# Designing a minibinder against a bacterial cupin protein

The target, a bacterial quercetin dioxygenase-like cupin family protein: MTLGVRRQIMGYDGQVMMVKVWFQKGAEGYMHEHFHSQCSYVASGKFQVTVNGKMKVLSGGDGFYVEPDQLHGLICLEEGVVVDFFSPMRTDFLQTEA

The starting binder, 85 residues long: SEDVFEFIFGKDFANLTDEEWRKAFEAFEEELRERNPSEEDYIIAIMAFAVAFAAKNRRPFKEFFYEFMKRNGMKVVDFDEDDEE

The predicted pose of the binder on its target:
Amino acid sequence: MTLGVRRQIMGYDGQVMMVKVWFQKGAEGYMHEHFHSQCSYVASGKFQVTVNGKMKVLSGGDGFYVEPDQLHGLICLEEGVVVDFFSPMRTDFLQTEA
Amino acid sequence: SEDVFEFIFGKDFANLTDEEWRKAFEAFEEELRERNPSEEDYIIAIMAFAVAFAAKNRRPFKEFFYEFMKRNGMKVVDFDEDDEE
């Protein structure tokens, strides 16, 4: 999809989807929004995360939550892994993955 | 591993009492530990189990995630922690 970003849908049903995302240093999760609630966990690495116009640096062991329709994005400062949980599931990911 | 996530997302969590949930979670943790997972894989798996339960039972998704993170010695970074007054 995006250069230096690889994602894998780990599992889903109608109520939840889990996605694991690998980032190379310098890669970006570009700013976007969606109606799905999002819980995100930084499993490893270091990321500059922007939520609702505020920037913070997160590292392994840190998490964040994105309210429905909040604008958010991230920049990978040190190679790592982010795990995203969406509720309800992201059906648009299934359309683009097919 | 993929087998663990197939189990989690295939599991019927509907209409569990808090006691049934707790017993299911403890049984899952015990089974998972027997596989000798890395700490990262362990945390991701139990997080997936807890989050899947919360979502499928329409529990407060945000609060469930915050409590999970706190219970495991991890921090949810608050982007809206500015004081209102």

The site lies mostly on the target's β-strands. Helices 3 and 4 of the binder cover a largely hydrophobic face that includes target Val16, Met18, Cys39, Tyr41 and Phe85. Binder Phe5 and Phe9 sit at one edge, near target Met10 to Tyr12, while a short binder strand pairs with the target backbone at Gly63.

All structures and binding outcomes here are computational predictions, and none has been measured. Each step makes one edit to the parent sequence, meaning the best design up to that point, and is compared with it.

1. Is the glutamate 40 to tyrosine variant predicted to be a weaker or stronger partner for the target? Apparently neither. Binder Glu40, in helix 3, rests against target Ala43, and tyrosine does the same. Trading a carboxylate for an aromatic ring brings no new partner, which suggests that this contact depends little on the type of side chain. The parent sequence keeps Glu40.

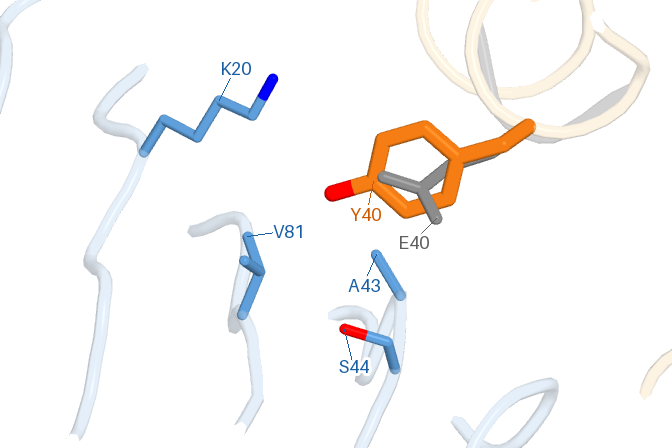
Glutamate 40 to tyrosine near target Lys20, Ala43, Ser44 and Val81, with the old side chain in gray, the new one in orange and target residues in blue. Only one of the repeated predictions is pictured each time, with dashes for its possible hydrogen bonds; the text goes by what most predictions agree on, which may be fewer bonds.

2. Would the alanine 55 to asparagine variant be expected to bind weaker than the parent sequence, or stronger? Weaker, most likely. Binder Ala55, in helix 3, touches target Gln15 and Val16, whereas asparagine holds on to Gln15 alone. Binder Ala48 also loses target Phe85, although binder Glu81 gains a hydrogen bond involving the backbone with target Lys56. A larger, polar amide probably fits poorly where a methyl group meets valine, and the edit is dropped.

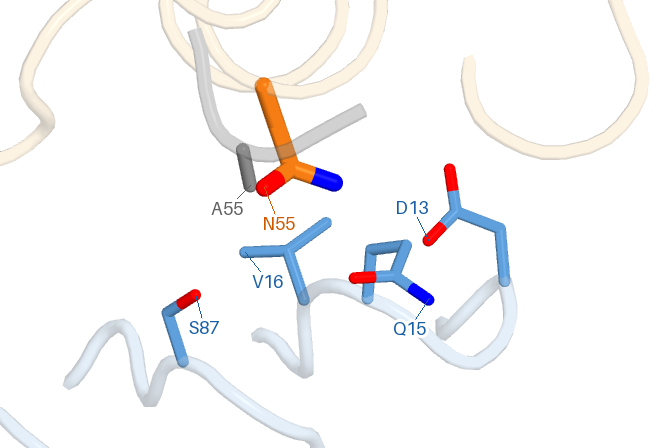
Alanine 55 to asparagine, shown with target Asp13, Gln15, Val16 and Ser87.

3. How does the phenylalanine 9 to tyrosine edit alter the modelled interaction between binder and target? The interaction is enhanced. From its loop, either ring lies against target Gly11, Tyr12, Val16 and Met18. The differences appear elsewhere: binder Gly10 gains a backbone hydrogen bond to target Asp13, binder Ile44 reaches target Tyr41, and binder Lys75 meets target Asp62. A few contacts lapse, including those of binder Ala48 with target Met18 and binder Phe61 with target Phe85. Tyrosine may help by preserving the ring's fit while settling the loop beside Asp13, though no hydrogen bond from its own hydroxyl is seen. Tyr9 enters the parent sequence.

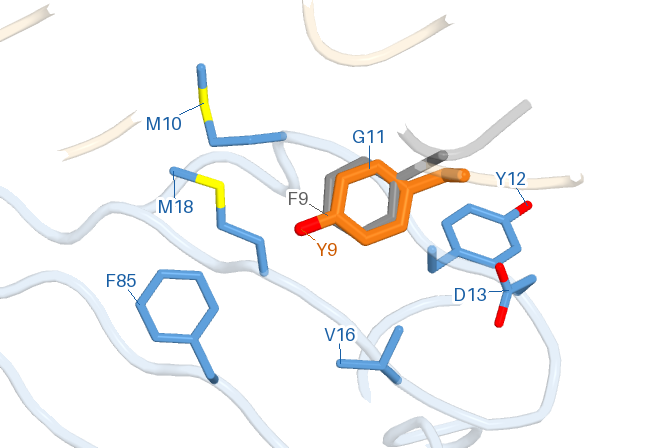
Phenylalanine 9 to tyrosine among target Gly11, Tyr12, Asp13, Val16 and Met18.

4. What is the predicted net effect on binding when the parent sequence is altered from alanine 54 to leucine? A net loss. Neither side chain at this helix 3 position makes lasting contact with the target, so any effect is presumably indirect. Binder Ile44 loses target Val83 and binder Lys75 loses target Asp62, while binder Phe65 picks up target Phe64. The bulkier leucine may disturb the binder's own packing, but the contacts do not establish a cause. Ala54 stays.

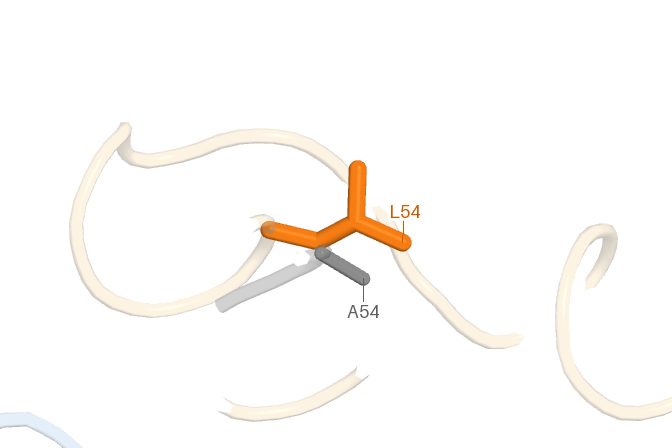
Alanine 54 to leucine, with no target residue close enough to be drawn.

5. Is tighter or looser binding expected after changing aspartate 82 to proline? Neither, really. Binder Asp82, in the acidic tail, only grazes target Lys56 in this parent sequence, and so does proline. Neighboring binder Asp83 gains a salt bridge to that lysine, so another acidic residue may be able to stand in for the one removed. The edit is not kept.

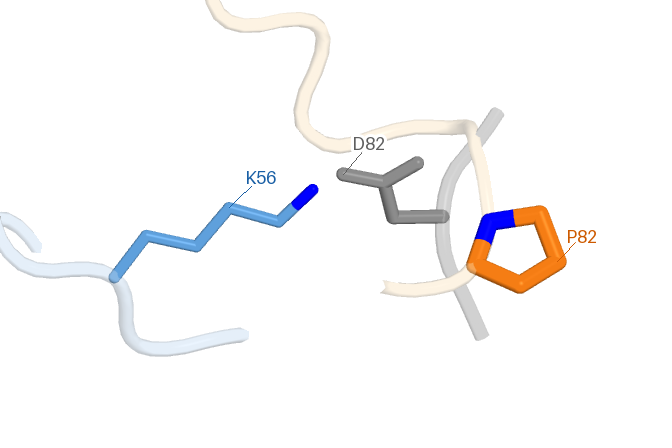
Aspartate 82 to proline beside target Lys56.

6. Does the alanine 52 to lysine variant model as a weaker or stronger partner for the target? Much weaker, it appears. Binder Ala52, in helix 3, lightly brushes target Val16; lysine instead brushes target Asp13 without forming a salt bridge. Binder Tyr9 loses target Val16 and Met18, and the hydrogen bond from binder Gly10 to Asp13 disappears. New contacts from binder Ala48 to target Met18, and from binder Phe61 to target Phe85 and Phe86, do not make up for this. The long, charged side chain probably crowds the Tyr9 loop out of its hydrophobic seat. Ala52 is retained.

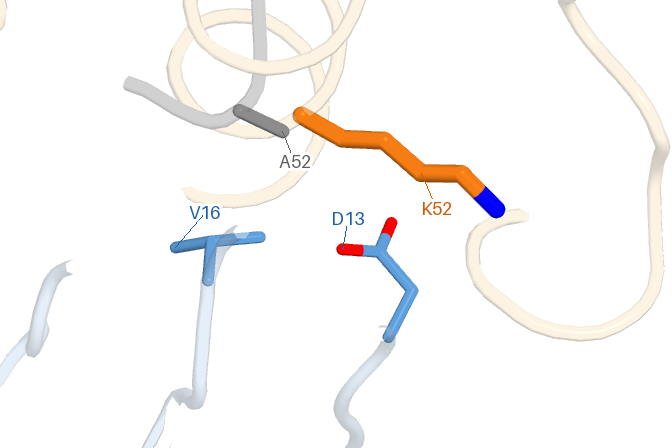
Alanine 52 to lysine, shown with target Asp13 and Val16.

7. Would the alanine 55 to glutamine variant be predicted to bind weaker than the parent sequence, or stronger? Far weaker, most likely. Glutamine keeps alanine's contact with target Val16 and even adds a hydrogen bond to target Ser87. However, binder Gly10 loses its bond to target Asp13, binder Lys56 leaves target Gln15, and binder Phe61 leaves target Ser37, despite gains for binder Ala48, Phe61 and Met74 elsewhere. Together with step 2, this suggests that position 55 has too little room for an amide side chain, even one that finds a hydrogen bond partner. Alanine remains.

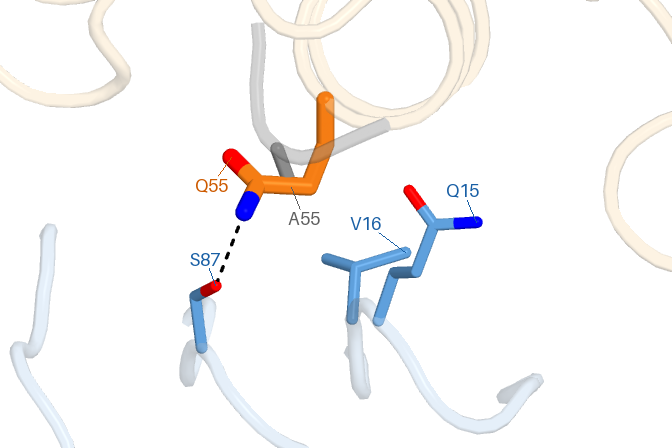
Alanine 55 to glutamine near target Gln15, Val16 and Ser87.

8. How does the lysine 75 to glycine edit affect the computed interaction? It leaves the interaction essentially unaltered. Binder Lys75, in the short strand, forms backbone hydrogen bonds with target Gly61 and Gly63 and leans on target Asp62. Glycine gives up the Asp62 contact but preserves the strand pairing, and binder Met69 gains a contact with target Gly63. The backbone seems to do the useful work here. The parent sequence is unchanged.

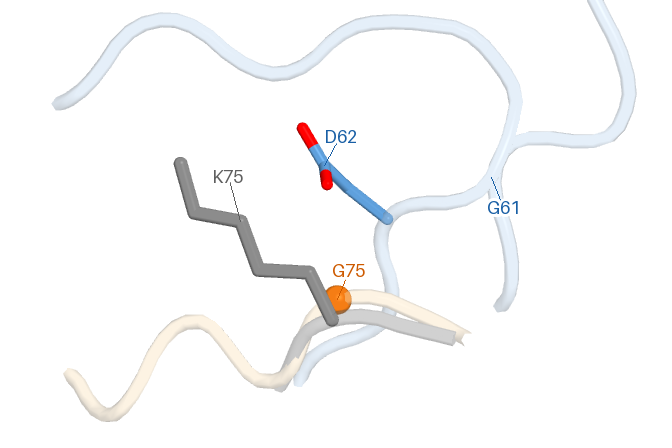
Lysine 75 to glycine alongside target Gly61 and Asp62.

9. What net effect on binding is predicted for the alanine 14 to glutamine variant? No appreciable net effect. Binder Ala14 sits in a loop with no consistent target partner, and the longer glutamine just reaches target Gln15. Such a glancing touch between polar side chains probably offers little over contact with water. The edit is set aside.

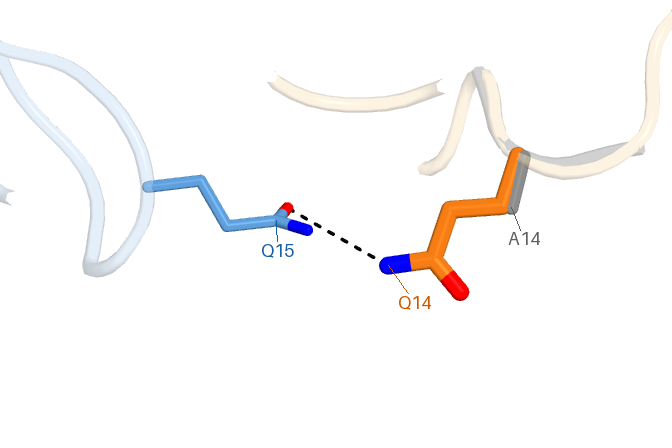
Alanine 14 to glutamine, shown with target Gln15.

10. Tighter or looser predicted binding after changing aspartate 83 to tyrosine? Neither, really. Binder Asp83 forms a salt bridge with target Lys54 in the parent sequence's model, while tyrosine finds no stable contact. That the bridge can go at no evident cost suggests that ion pairs from this presumably mobile, exposed tail contribute little. Asp83 stays.

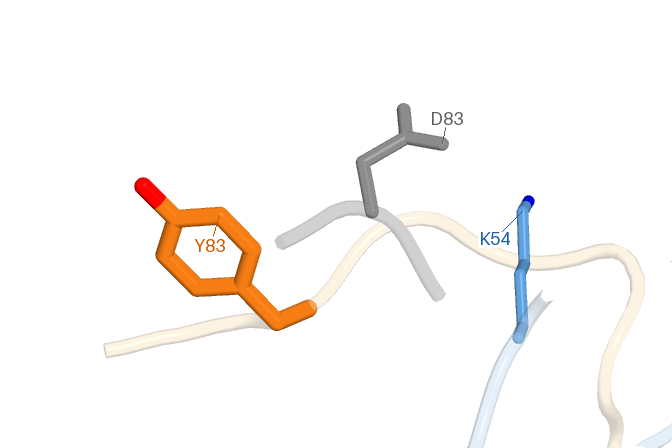
Aspartate 83 to tyrosine, shown with target Lys54.

11. Is the lysine 75 to glutamine variant expected to be a weaker or stronger partner for the target? Apparently neither. Like lysine, glutamine bonds through its backbone to target Gly61 and Gly63 and lies against target Asp62. As in step 8, the positive charge appears dispensable despite the nearby aspartate. Lys75 is left in place.

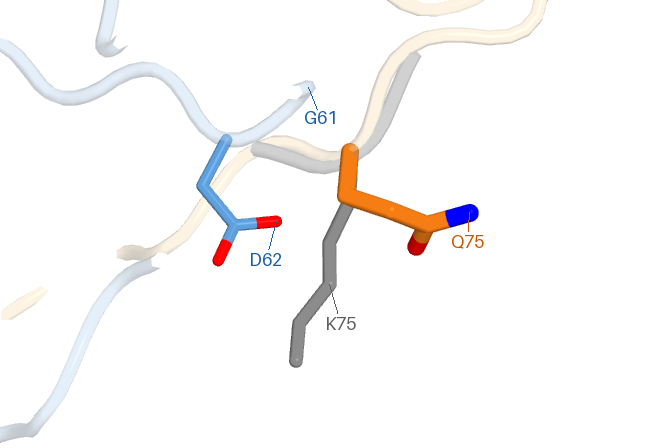
Lysine 75 to glutamine alongside target Gly61 and Asp62.

12. Would the methionine 47 to isoleucine variant be expected to bind weaker than the parent sequence, or stronger? Stronger, most likely. Both side chains reach from helix 3 to the rings of target Tyr41 and Phe85. With isoleucine, binder Ile44 also meets target Ala43, and binder Val51 meets target Cys39. The compact, branched side chain is less flexible than methionine and may let the helix settle more closely on this hydrophobic face. Ile47 joins Tyr9 in the parent sequence.

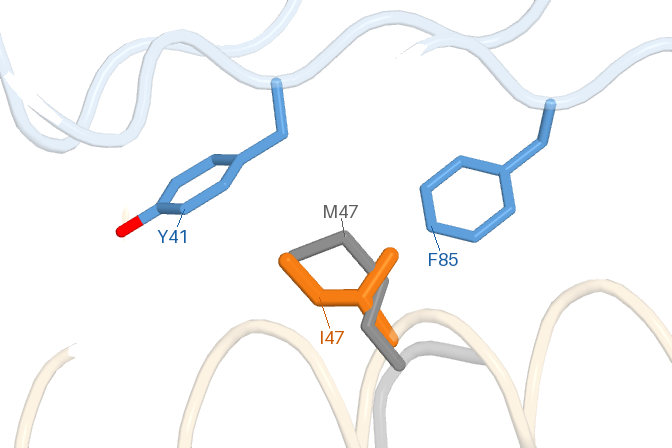
Methionine 47 to isoleucine next to target Tyr41 and Phe85.

13. How does the aspartate 82 to proline edit alter the modelled interaction now that Ile47 is present? The interaction is about the same. In this background, neither aspartate nor proline holds a contact with the target. The result agrees with step 5 and suggests that this part of the tail needs neither the charge nor the backbone freedom of aspartate. Asp82 is again retained.

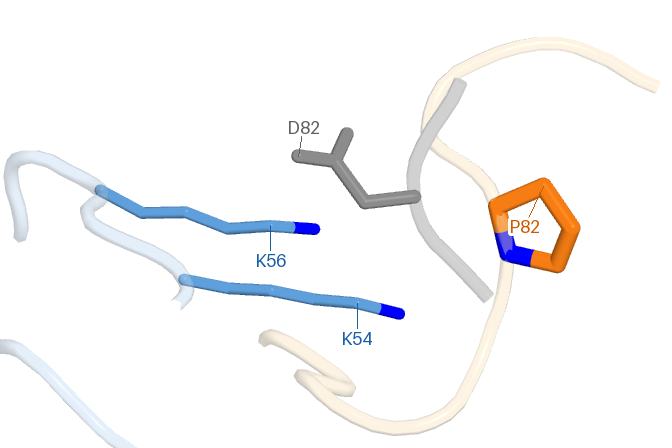
Aspartate 82 to proline, shown with target Lys54 and Lys56.

14. What is the computed net effect on binding of changing aspartate 12 to asparagine? No net effect to speak of. Binder position 12 lies in the same loop region as Tyr9, but neither residue there engages the target. The edit removes a charge while keeping nearly the same shape, and that charge seems unimportant to the interface. The parent sequence keeps Asp12.

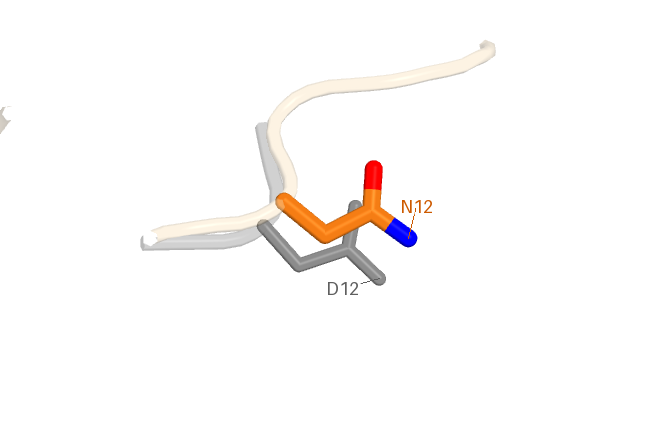
Aspartate 12 to asparagine, with no target residue near enough to be shown.

15. Is binding predicted to be tighter or looser after changing alanine 48 to leucine? Looser. Binder Ala48, in helix 3, touches target Phe85, and leucine adds target Met18. Around it, binder Tyr9 loses target Gly11 and Tyr12, and binder Phe5 shifts onto those residues from target Met10. Binder Glu40 also gains a salt bridge to target Lys20. Leucine suits the nonpolar surroundings chemically, but its bulk probably displaces the aromatic residues already fitted there. The edit is rejected.

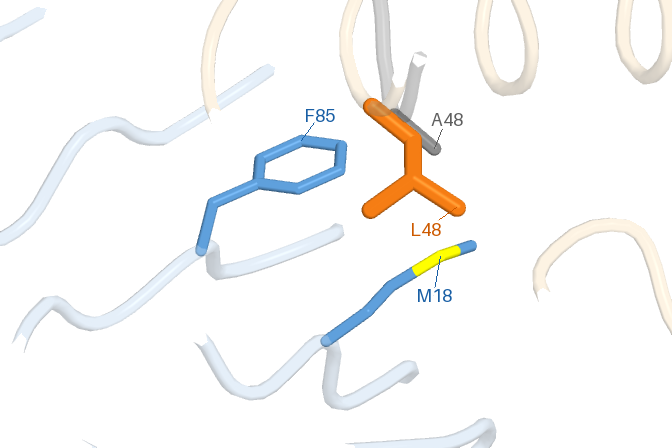
Alanine 48 to leucine beside target Met18 and Phe85.

16. Is the tyrosine 9 to histidine variant a weaker or stronger partner in the predictions? Weaker, it appears. Binder Tyr9 spans target Gly11, Tyr12, Val16 and Met18, of which histidine keeps only Gly11. Binder Gly10 loses its bond to target Asp13, and binder Val51 loses target Cys39. Binder Ile8 moves onto Gly11 and Tyr12, and binder Ala48 onto Met18. The smaller, more polar ring seems unable to cover the patch that both phenylalanine and tyrosine fill. Tyr9 stays.

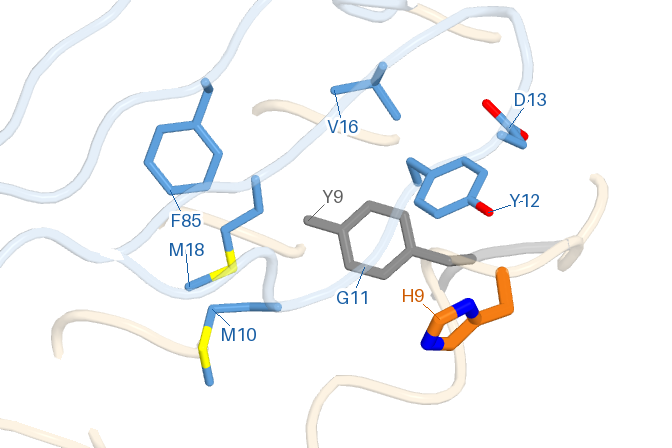
Tyrosine 9 to histidine, shown with target Gly11, Tyr12, Asp13, Val16 and Met18.

17. Would the lysine 62 to arginine variant be predicted to bind weaker than the parent sequence, or stronger? Probably neither; they are roughly equal. From helix 4, both side chains lie along target Tyr65 and form a salt bridge with target Glu67. Binder Phe65 gains a contact with target Phe64, to no clear benefit. Either long, positively charged residue appears to serve, and Lys62 is kept.

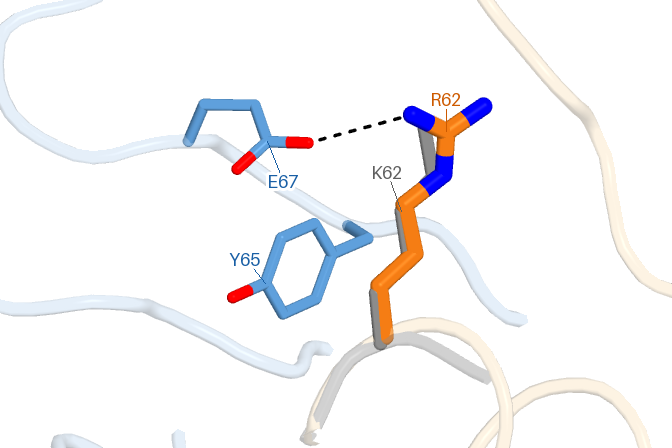
Lysine 62 to arginine near target Tyr65 and Glu67.

18. How does the valine 77 to tyrosine edit change the computed interaction? It leaves the interaction much as it is. Binder Val77, in the strand, contacts target Lys56, Leu58 and Asp62 and pairs through its backbone with target Gly63. Tyrosine preserves all this and adds a hydrogen bond to Asp62, while binder Tyr66 gains a contact with target Phe64 and a hydrogen bond to the backbone of target Tyr65. Binder Asp78 loses its hydrogen bond to target Lys56, and binder Asp80 no longer sits near the like-charged target Glu67. These changes may roughly cancel. Val77 remains.

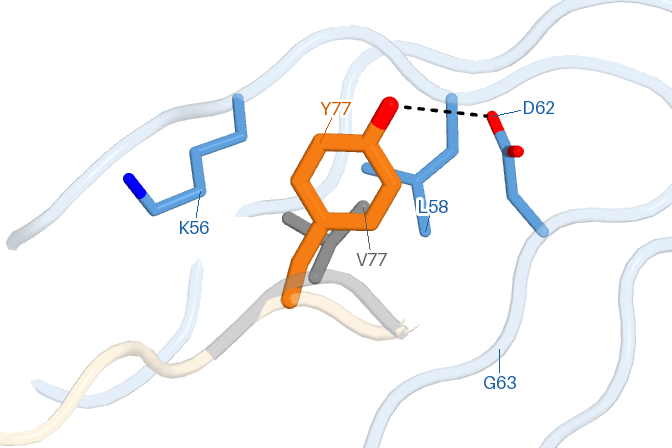
Valine 77 to tyrosine among target Lys56, Leu58, Asp62 and Gly63.

The best design overall carries phenylalanine 9 to tyrosine and methionine 47 to isoleucine. It is predicted to bind better than the starting design, and its interface is modelled with confidence.

The final sequence: SEDVFEFIYGKDFANLTDEEWRKAFEAFEEELRERNPSEEDYIIAIIAFAVAFAAKNRRPFKEFFYEFMKRNGMKVVDFDEDDEE

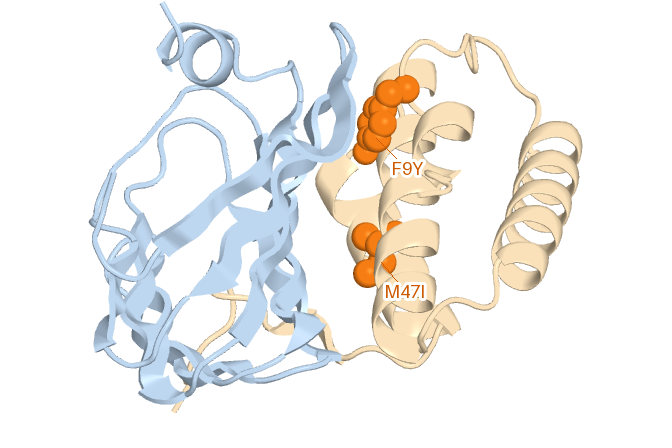
The whole final complex, with the target in pale blue, the binder in pale orange and the side chains that differ from the start as orange spheres.

For this target, the predictions favor a close hydrophobic fit. Binder position 9 needs a large aromatic ring over target Gly11, Tyr12, Val16 and Met18: tyrosine does better than phenylalanine, and histidine does worse than tyrosine. At position 47, branched isoleucine is favored over methionine against target Tyr41 and Phe85. Binder Phe5, Ile43, Ile44, Val51, Phe61, Phe65, Met69 and Phe79 supply much of the remaining nonpolar surface, though no step tests them.

At the edges, the models retain strand pairing through binder positions 75 and 77, where the side chains can vary, and a salt bridge to target Glu67 from either lysine or arginine at 62. The edits tried at binder positions 12, 14, 40, 82 and 83 make little predicted difference. The thing to avoid is added bulk at binder positions 48, 52, 54 and 55 in helix 3. Alanine is favored over every replacement tried there, even those that gain a hydrogen bond or an extra hydrophobic contact.